# Mutating a nanobody against an Ap4A hydrolase

## The starting design

The design is a nanobody (VHH) modelled against a diadenosine tetraphosphate (Ap4A) HIT family hydrolase from Betaproteobacteria.

Target sequence: MRVEDEDFPAFYRVIWQAHVAEWTDLDEGGQQQCMRAVSAIERVLRARLAPAKVNLATLGNVVPHLHWHVIARFDWDSHYPNPIWGNRLREVPGGARAALACPLETLDEAVRTALQALPAG

Starting nanobody: QVQLQESGGGLVQAGGSLRLSCAASGTTFSNYGWGWYRQAPGKQREWVAGIGSGGVTDYADFVKGRFTISRDNAKNTVFLQMNSLKPEDTAVYYCNRINARGGSSDDPWGKGTQVTVSS

Predicted structure:
């Protein structure tokens, strides 16, 4: 699922059902399935956007169940090299989404296709 | 107001090449990603290629390896080099900004440039 964010337009979450609160609530098969999904998203972001980095993190307290963030980062983005919830270091003229090489709808479709191609767990 | 002028289309035989140009005015060209789109008769306009403000390029699968997008910020111009053209590439080609803040409501389309590929 893509997160609507003004500063980080290529920002996806892999979200588990409510009964899975933490990483170690998953068995080895569940953990492997999660990492396959996270990796598929990262590969799409790298291929379509050529980001400077991709951030992978679970760090979230508001949503109680397990979720992984997959975030394309650029050396021109508003916070680079800071974490997305750190200090803003610059303004991005025209906004971050307008700077991308790829329509967001096209990016979402590429992510969906990559996830659908994963082996069924 | 953004104004867009596409040029460089024409009639070409299959396997041939064309180079499209798009001059943009009424915006700060360098702030945006720019893209090429195409529309065949009776079909929806579809994205073909894009180039981000930092110069990163991306392509639709159906043109990958055949088309090359580039930009010249000093001339406020985006280009599409089209090689190995096929009859299915026949369409009107348009340029526009990609993912502009506030959506595409501020982004009028130009008249486009006709590309016709004969077999």

Numbering is sequential along each chain, not by an antibody scheme. All structures and outcomes are computed, and none has been confirmed by experiment.

The nanobody sits mainly on the target's helix-and-loop stretch from P93 to T106. In CDR1, N31 and Y32 rest against target P93 and A98. Binder G33 and S53 make backbone-to-backbone hydrogen bonds with target A98 and A99, respectively, while binder W47, I98 and N99 surround target P103. Binder V56 meets target A50, and salt bridges join binder D58 to target R48 and binder R101 to target E6.

Each candidate is made from the running best and compared with it.

## N99W

N99W is predicted to bind much more weakly. In CDR3, the asparagine lies against target R97 and P103 and hydrogen-bonds to the backbone of C102 and L104. Tryptophan yields no reliable pose, perhaps because its ring is too large for this polar niche.

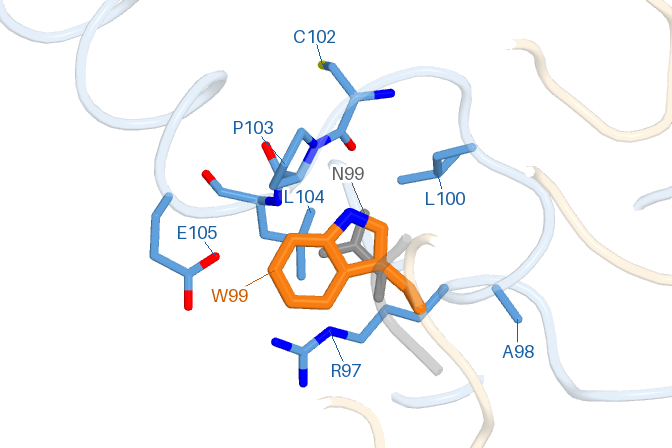
N99W near target R97 and C102–E105, with the old side chain gray, the new one orange and target residues blue. Only one of the repeated predictions is pictured each time, with dashes for its possible hydrogen bonds; the text follows the consensus of the predictions, so the two can differ.

## S53V

With S53V, predicted binding is much stronger, and this candidate becomes the running best. This CDR2 position keeps its backbone hydrogen bond and packing with target A99. Elsewhere, binder Y32 gains contact with target G94, and binder D58 with target A101. Valine's branched, nonpolar side chain plausibly suits the alanine and steadies the loop.

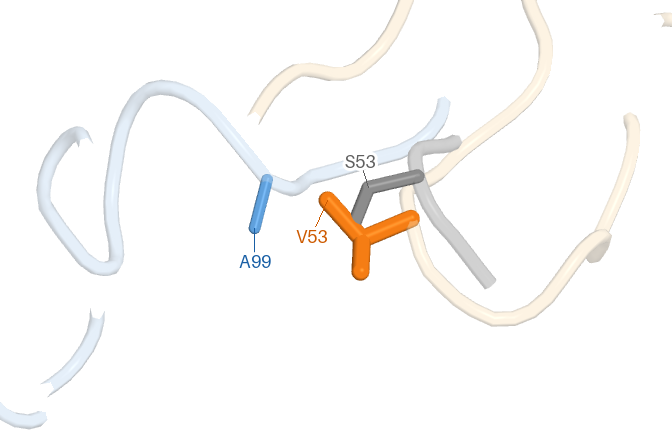
S53V beside target A99.

## Y32E

Y32E is predicted to bind more weakly. The tyrosine covers target G94 and A98, whereas glutamate only grazes A98. These small, uncharged residues probably suit a flat ring better than a carboxylate.

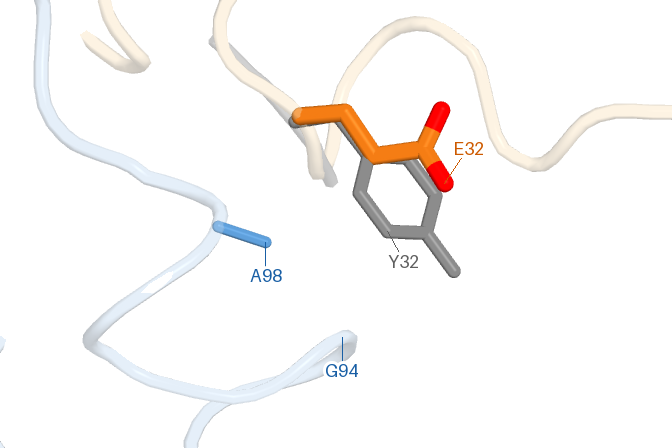
Y32E beside target G94 and A98.

## N31D+Y32H+G54L

Predicted binding is much weaker for N31D+Y32H+G54L, and the complex cannot be modelled with confidence. The CDR1 mutations alter the residues covering target P93, G94 and A98, while binder G54 has no consistent contact to lose. Their separate effects are unknown.

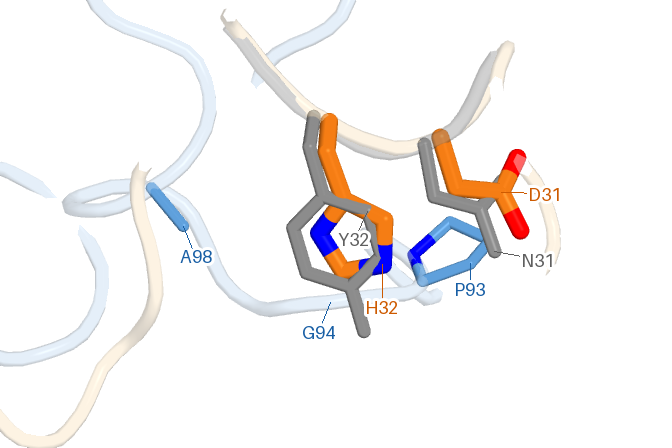
N31D and Y32H overlaid on the earlier pose, near target P93, G94 and A98.

## G52Y

G52Y is predicted to bind much more weakly. This CDR2 glycine skims target A99, L100 and A101, and tyrosine leaves the pose uncertain. The light contact may reflect a gap too narrow for a ring.

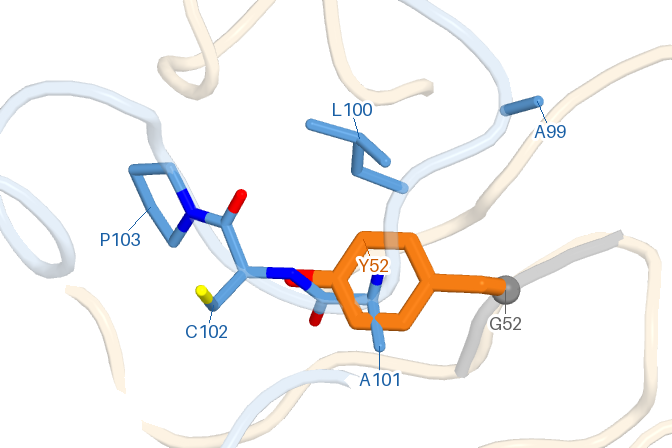
G52Y overlaid on the earlier pose, near target A99–P103.

## N99T

N99T weakens predicted binding. In the running best, the asparagine hydrogen-bonds to the backbone of target R97, C102 and L104. Threonine loses those bonds and only brushes R97 and A98. It is polar too, but its early branch may be the wrong shape here.

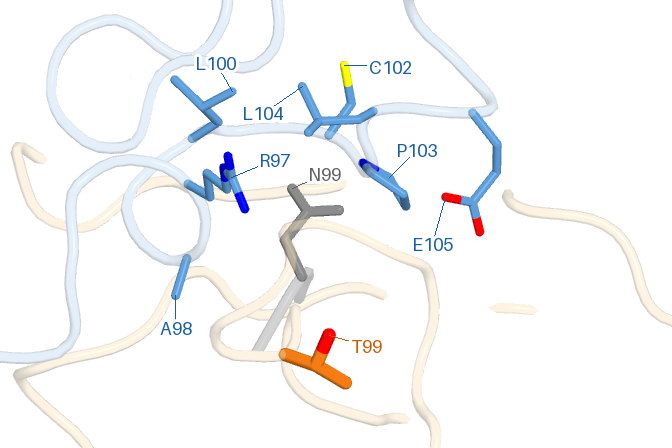
N99T near target R97, A98 and C102–E105.

## G33V

For G33V, predicted binding is much weaker, with no dependable pose. The glycine's backbone bonds directly to that of target A98, an approach that a branched side chain probably obstructs.

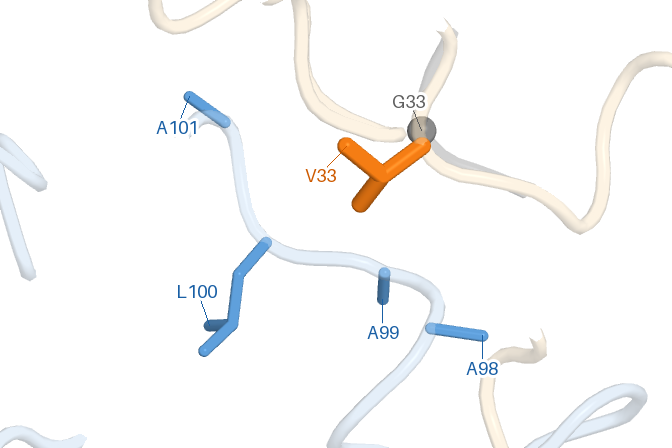
G33V overlaid on the earlier pose, near target A98–A101.

## N99M

N99M is predicted to bind much more weakly. Methionine gives up the asparagine's hydrogen bonds and makes only faint contact with target P103, L104 and E105. Binder I98 gains contact with target A101, but a long, nonpolar side chain at 99 seems poorly matched to the exposed backbone.

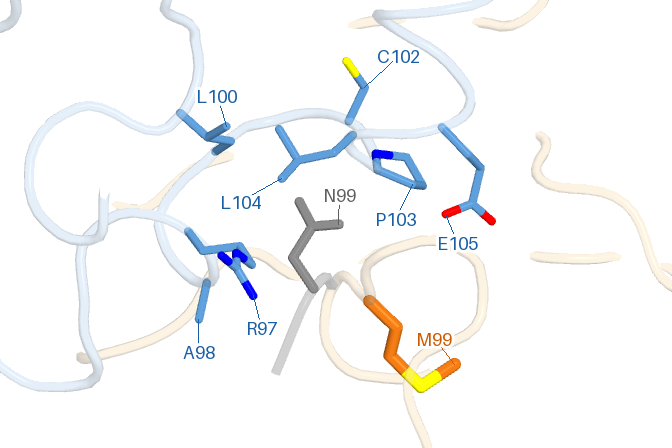
N99M near target R97 and C102–E105.

## N31Q+G50L+Y59V

Together, N31Q+G50L+Y59V make predicted binding much weaker. Beforehand, binder N31 rests on target P93, while CDR2 residues G50 and Y59 lie at the edge of contact with target A101 and R48, respectively. No trustworthy pose emerges, and no mutation can be singled out.

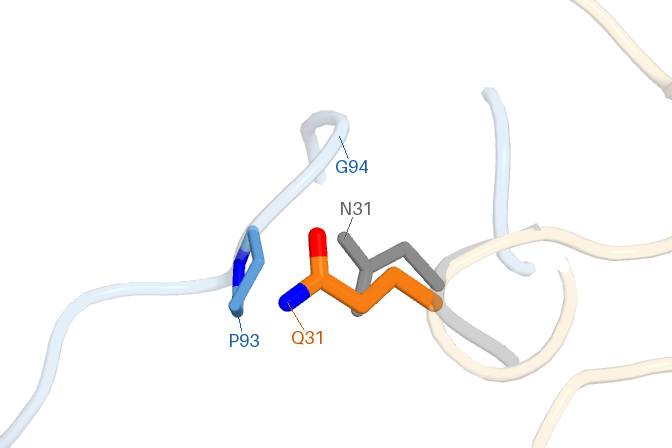
N31Q overlaid on the earlier pose, near target P93 and G94.

## G50P+I51F+Y59F

G50P+I51F+Y59F is also predicted to bind much more weakly, and its placement is uncertain. Binder G50 and I51 both graze target A101. Proline could distort their strand, or phenylalanine could crowd it, but this candidate cannot separate the three mutations.

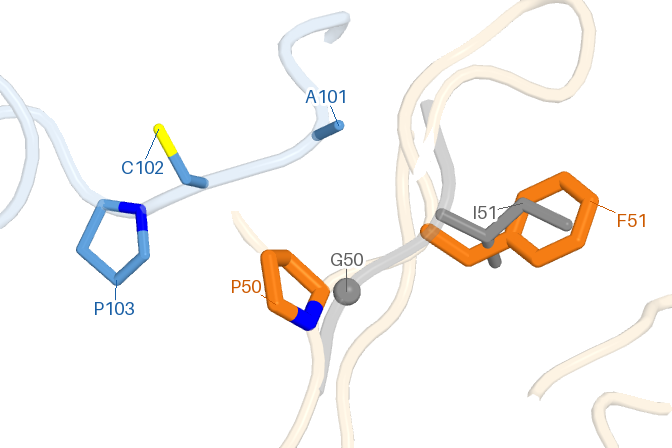
G50P and I51F overlaid on the earlier pose, near target A101–P103.

## Y59F

Y59F alone leaves predicted binding about the same and is not carried forward. Either ring makes only marginal contact with target R48, so the hydroxyl appears dispensable. This points to G50P, I51F or both in the previous loss.

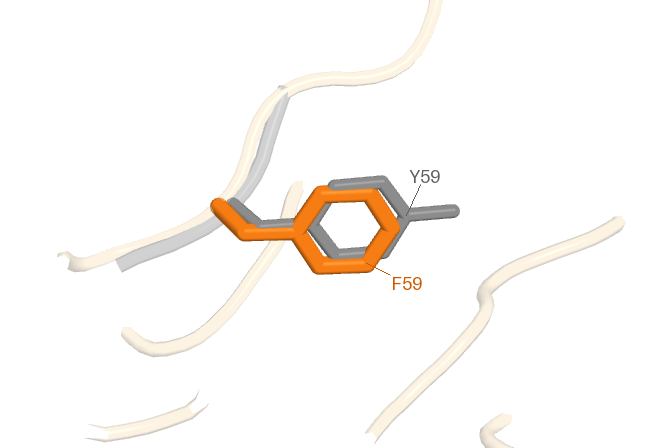
Y59F, with no target residue close enough to be drawn.

## T28I+V53T+V56A

Predicted binding is essentially unchanged with T28I+V53T+V56A, and the running best stays. Binder position 28 has no steady contact either way. T53 shifts the backbone bond and packing from target A99 to A98, and binder A56 loses the valine's hold on target L49, A50 and A101. Binder N31 and Y32 also lose their packing, while I98 gains target A101. The contacts do not explain why these changes even out.

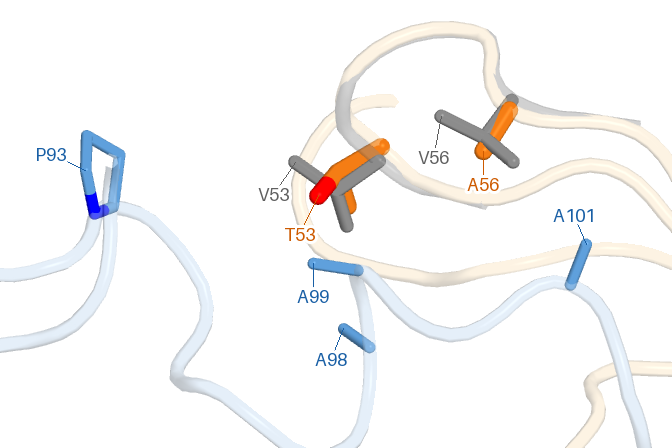
V53T and V56A near target P93, A98, A99 and A101, with the old binder overlaid on the new pose.

## G50R

G50R is predicted to bind much more weakly. Replacing the glycine beside target A101 with a long, charged side chain gives no credible pose, which suggests that space is tight.

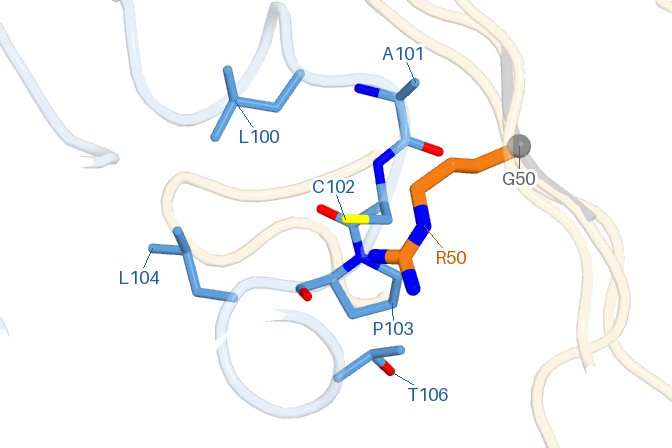
G50R overlaid on the earlier pose, near target L100–L104 and T106.

## G50S

With G50S, predicted binding is again much weaker and the pose unresolved. Even serine seems too much beside target A101, or else the strand needs glycine's flexibility. Either reading could account for the earlier candidates carrying G50L and G50P.

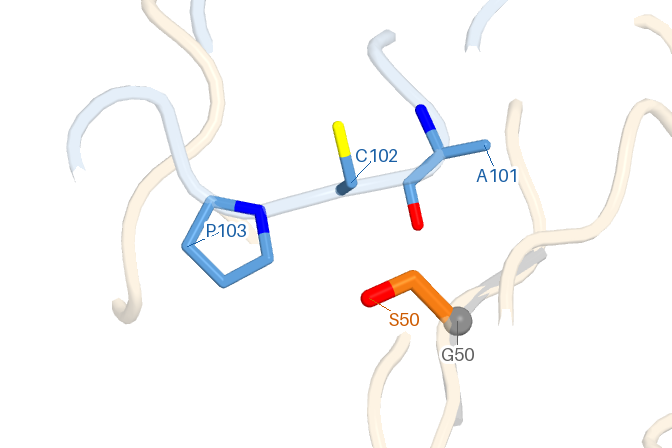
G50S overlaid on the earlier pose, near target A101–P103.

## G33L

G33L is predicted to bind much more weakly. Leucine branches farther from the backbone than valine, yet it too cannot be placed reliably. The hydrogen bond to target A98 likely leaves little room for either.

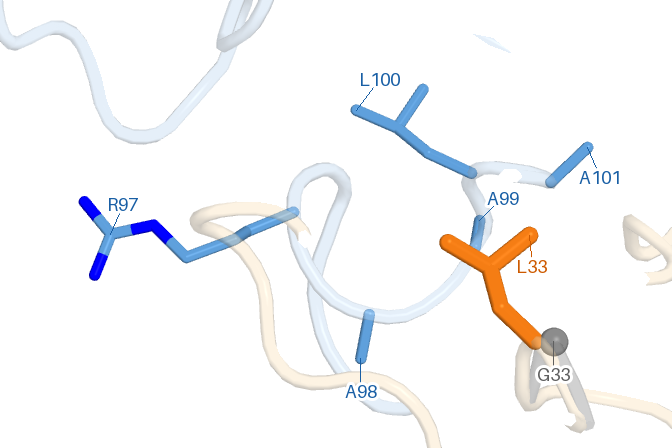
G33L overlaid on the earlier pose, near target R97–A101.

## G54R+N99D+G102A

Predicted binding is stronger with G54R+N99D+G102A, which becomes the running best. Where glycine had no steady contact, binder R54 forms a salt bridge with target D75 and lies against W76, whose aromatic ring suits arginine's flat, charged tip. Binder D99 loses the asparagine's hydrogen bonds but keeps its compact shape, resting on target R97 and A98. Binder A102, previously out of steady contact, just reaches target E105.

Binder I98 also gains target A98, L100 and A101, while V56 loses target L49. No mutation can take sole credit, but the N99 hydrogen bonds are evidently not essential in this combination.

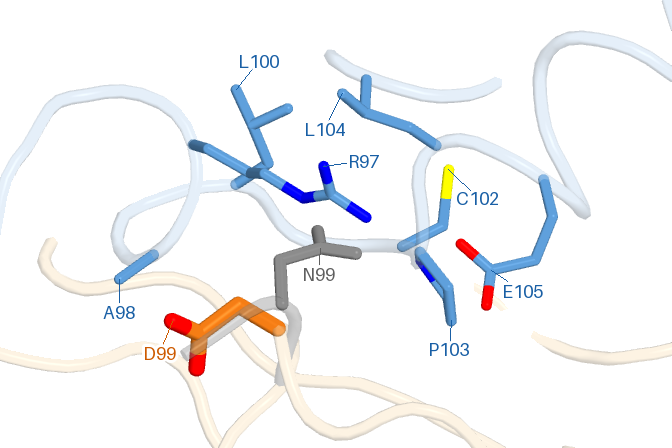
N99D near target R97, A98 and C102–E105.

## D58S

D58S is predicted to bind more tightly and is carried forward. The CDR2 aspartate forms a salt bridge with target R48 and touches A101 and C102. Serine keeps the A101 contact and hydrogen-bonds to the R48 backbone instead. R48 also gains a hydrogen bond from the backbone of binder Y59 and a salt bridge with framework D61. The smaller residue may free the arginine to take these partners.

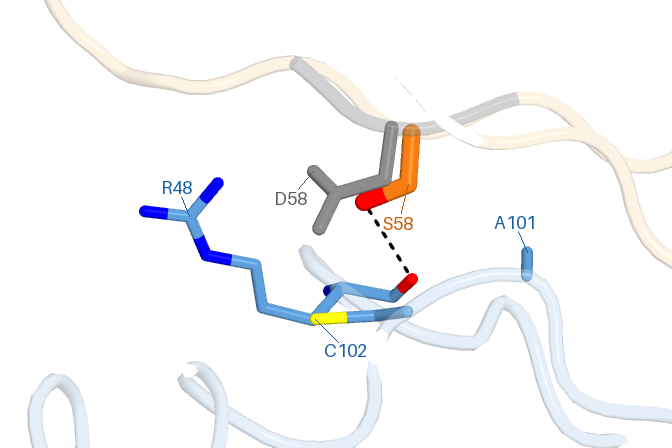
D58S near target R48, A101 and C102.

## The resulting design

The best design overall is S53V+G54R+D58S+N99D+G102A. It is predicted to bind much more tightly than the start, with a confidently modelled interface.

Final nanobody: QVQLQESGGGLVQAGGSLRLSCAASGTTFSNYGWGWYRQAPGKQREWVAGIGVRGVTSYADFVKGRFTISRDNAKNTVFLQMNSLKPEDTAVYYCNRIDARAGSSDDPWGKGTQVTVSS

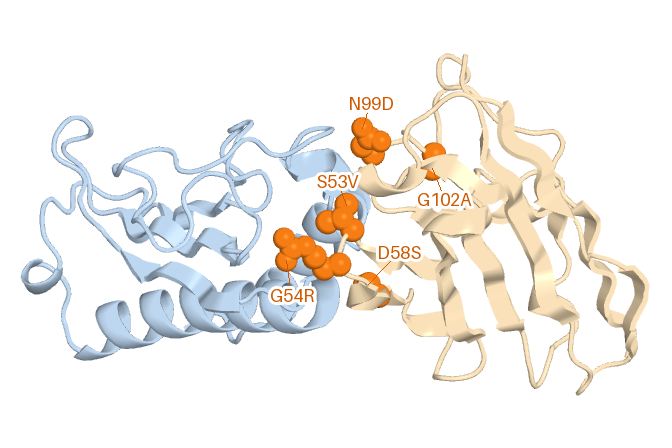
The final complex, with the target pale blue, the binder pale orange and the mutated side chains as orange spheres.

## What this target wants

The predictions favor a close, largely nonpolar fit along target P93–T106. Binder G33 and V53 pair with the backbone of target A98 and A99, with valine preferred over serine at 53. An aromatic Y32 covers target G94 and A98, and hydrophobic W47 and I98 enclose target C102 and P103. Glycine is favored at binder 33, 50 and 52, where every replacement tried is predicted to bind much more weakly.

Around this core, the predictions favor polar partners: a small serine at binder 58, which lets D61 pair with target R48, and arginine at 54 facing target D75 and W76, though that mutation is tested only in combination. Binder 99 appears to suit compact asparagine or, in the same combination, aspartate.

The predictions argue against tryptophan, methionine or threonine at 99, glutamate at 32, and added bulk at the three glycines. Binder R101 ends up near the like-charged target R97, a possible liability that remains untested.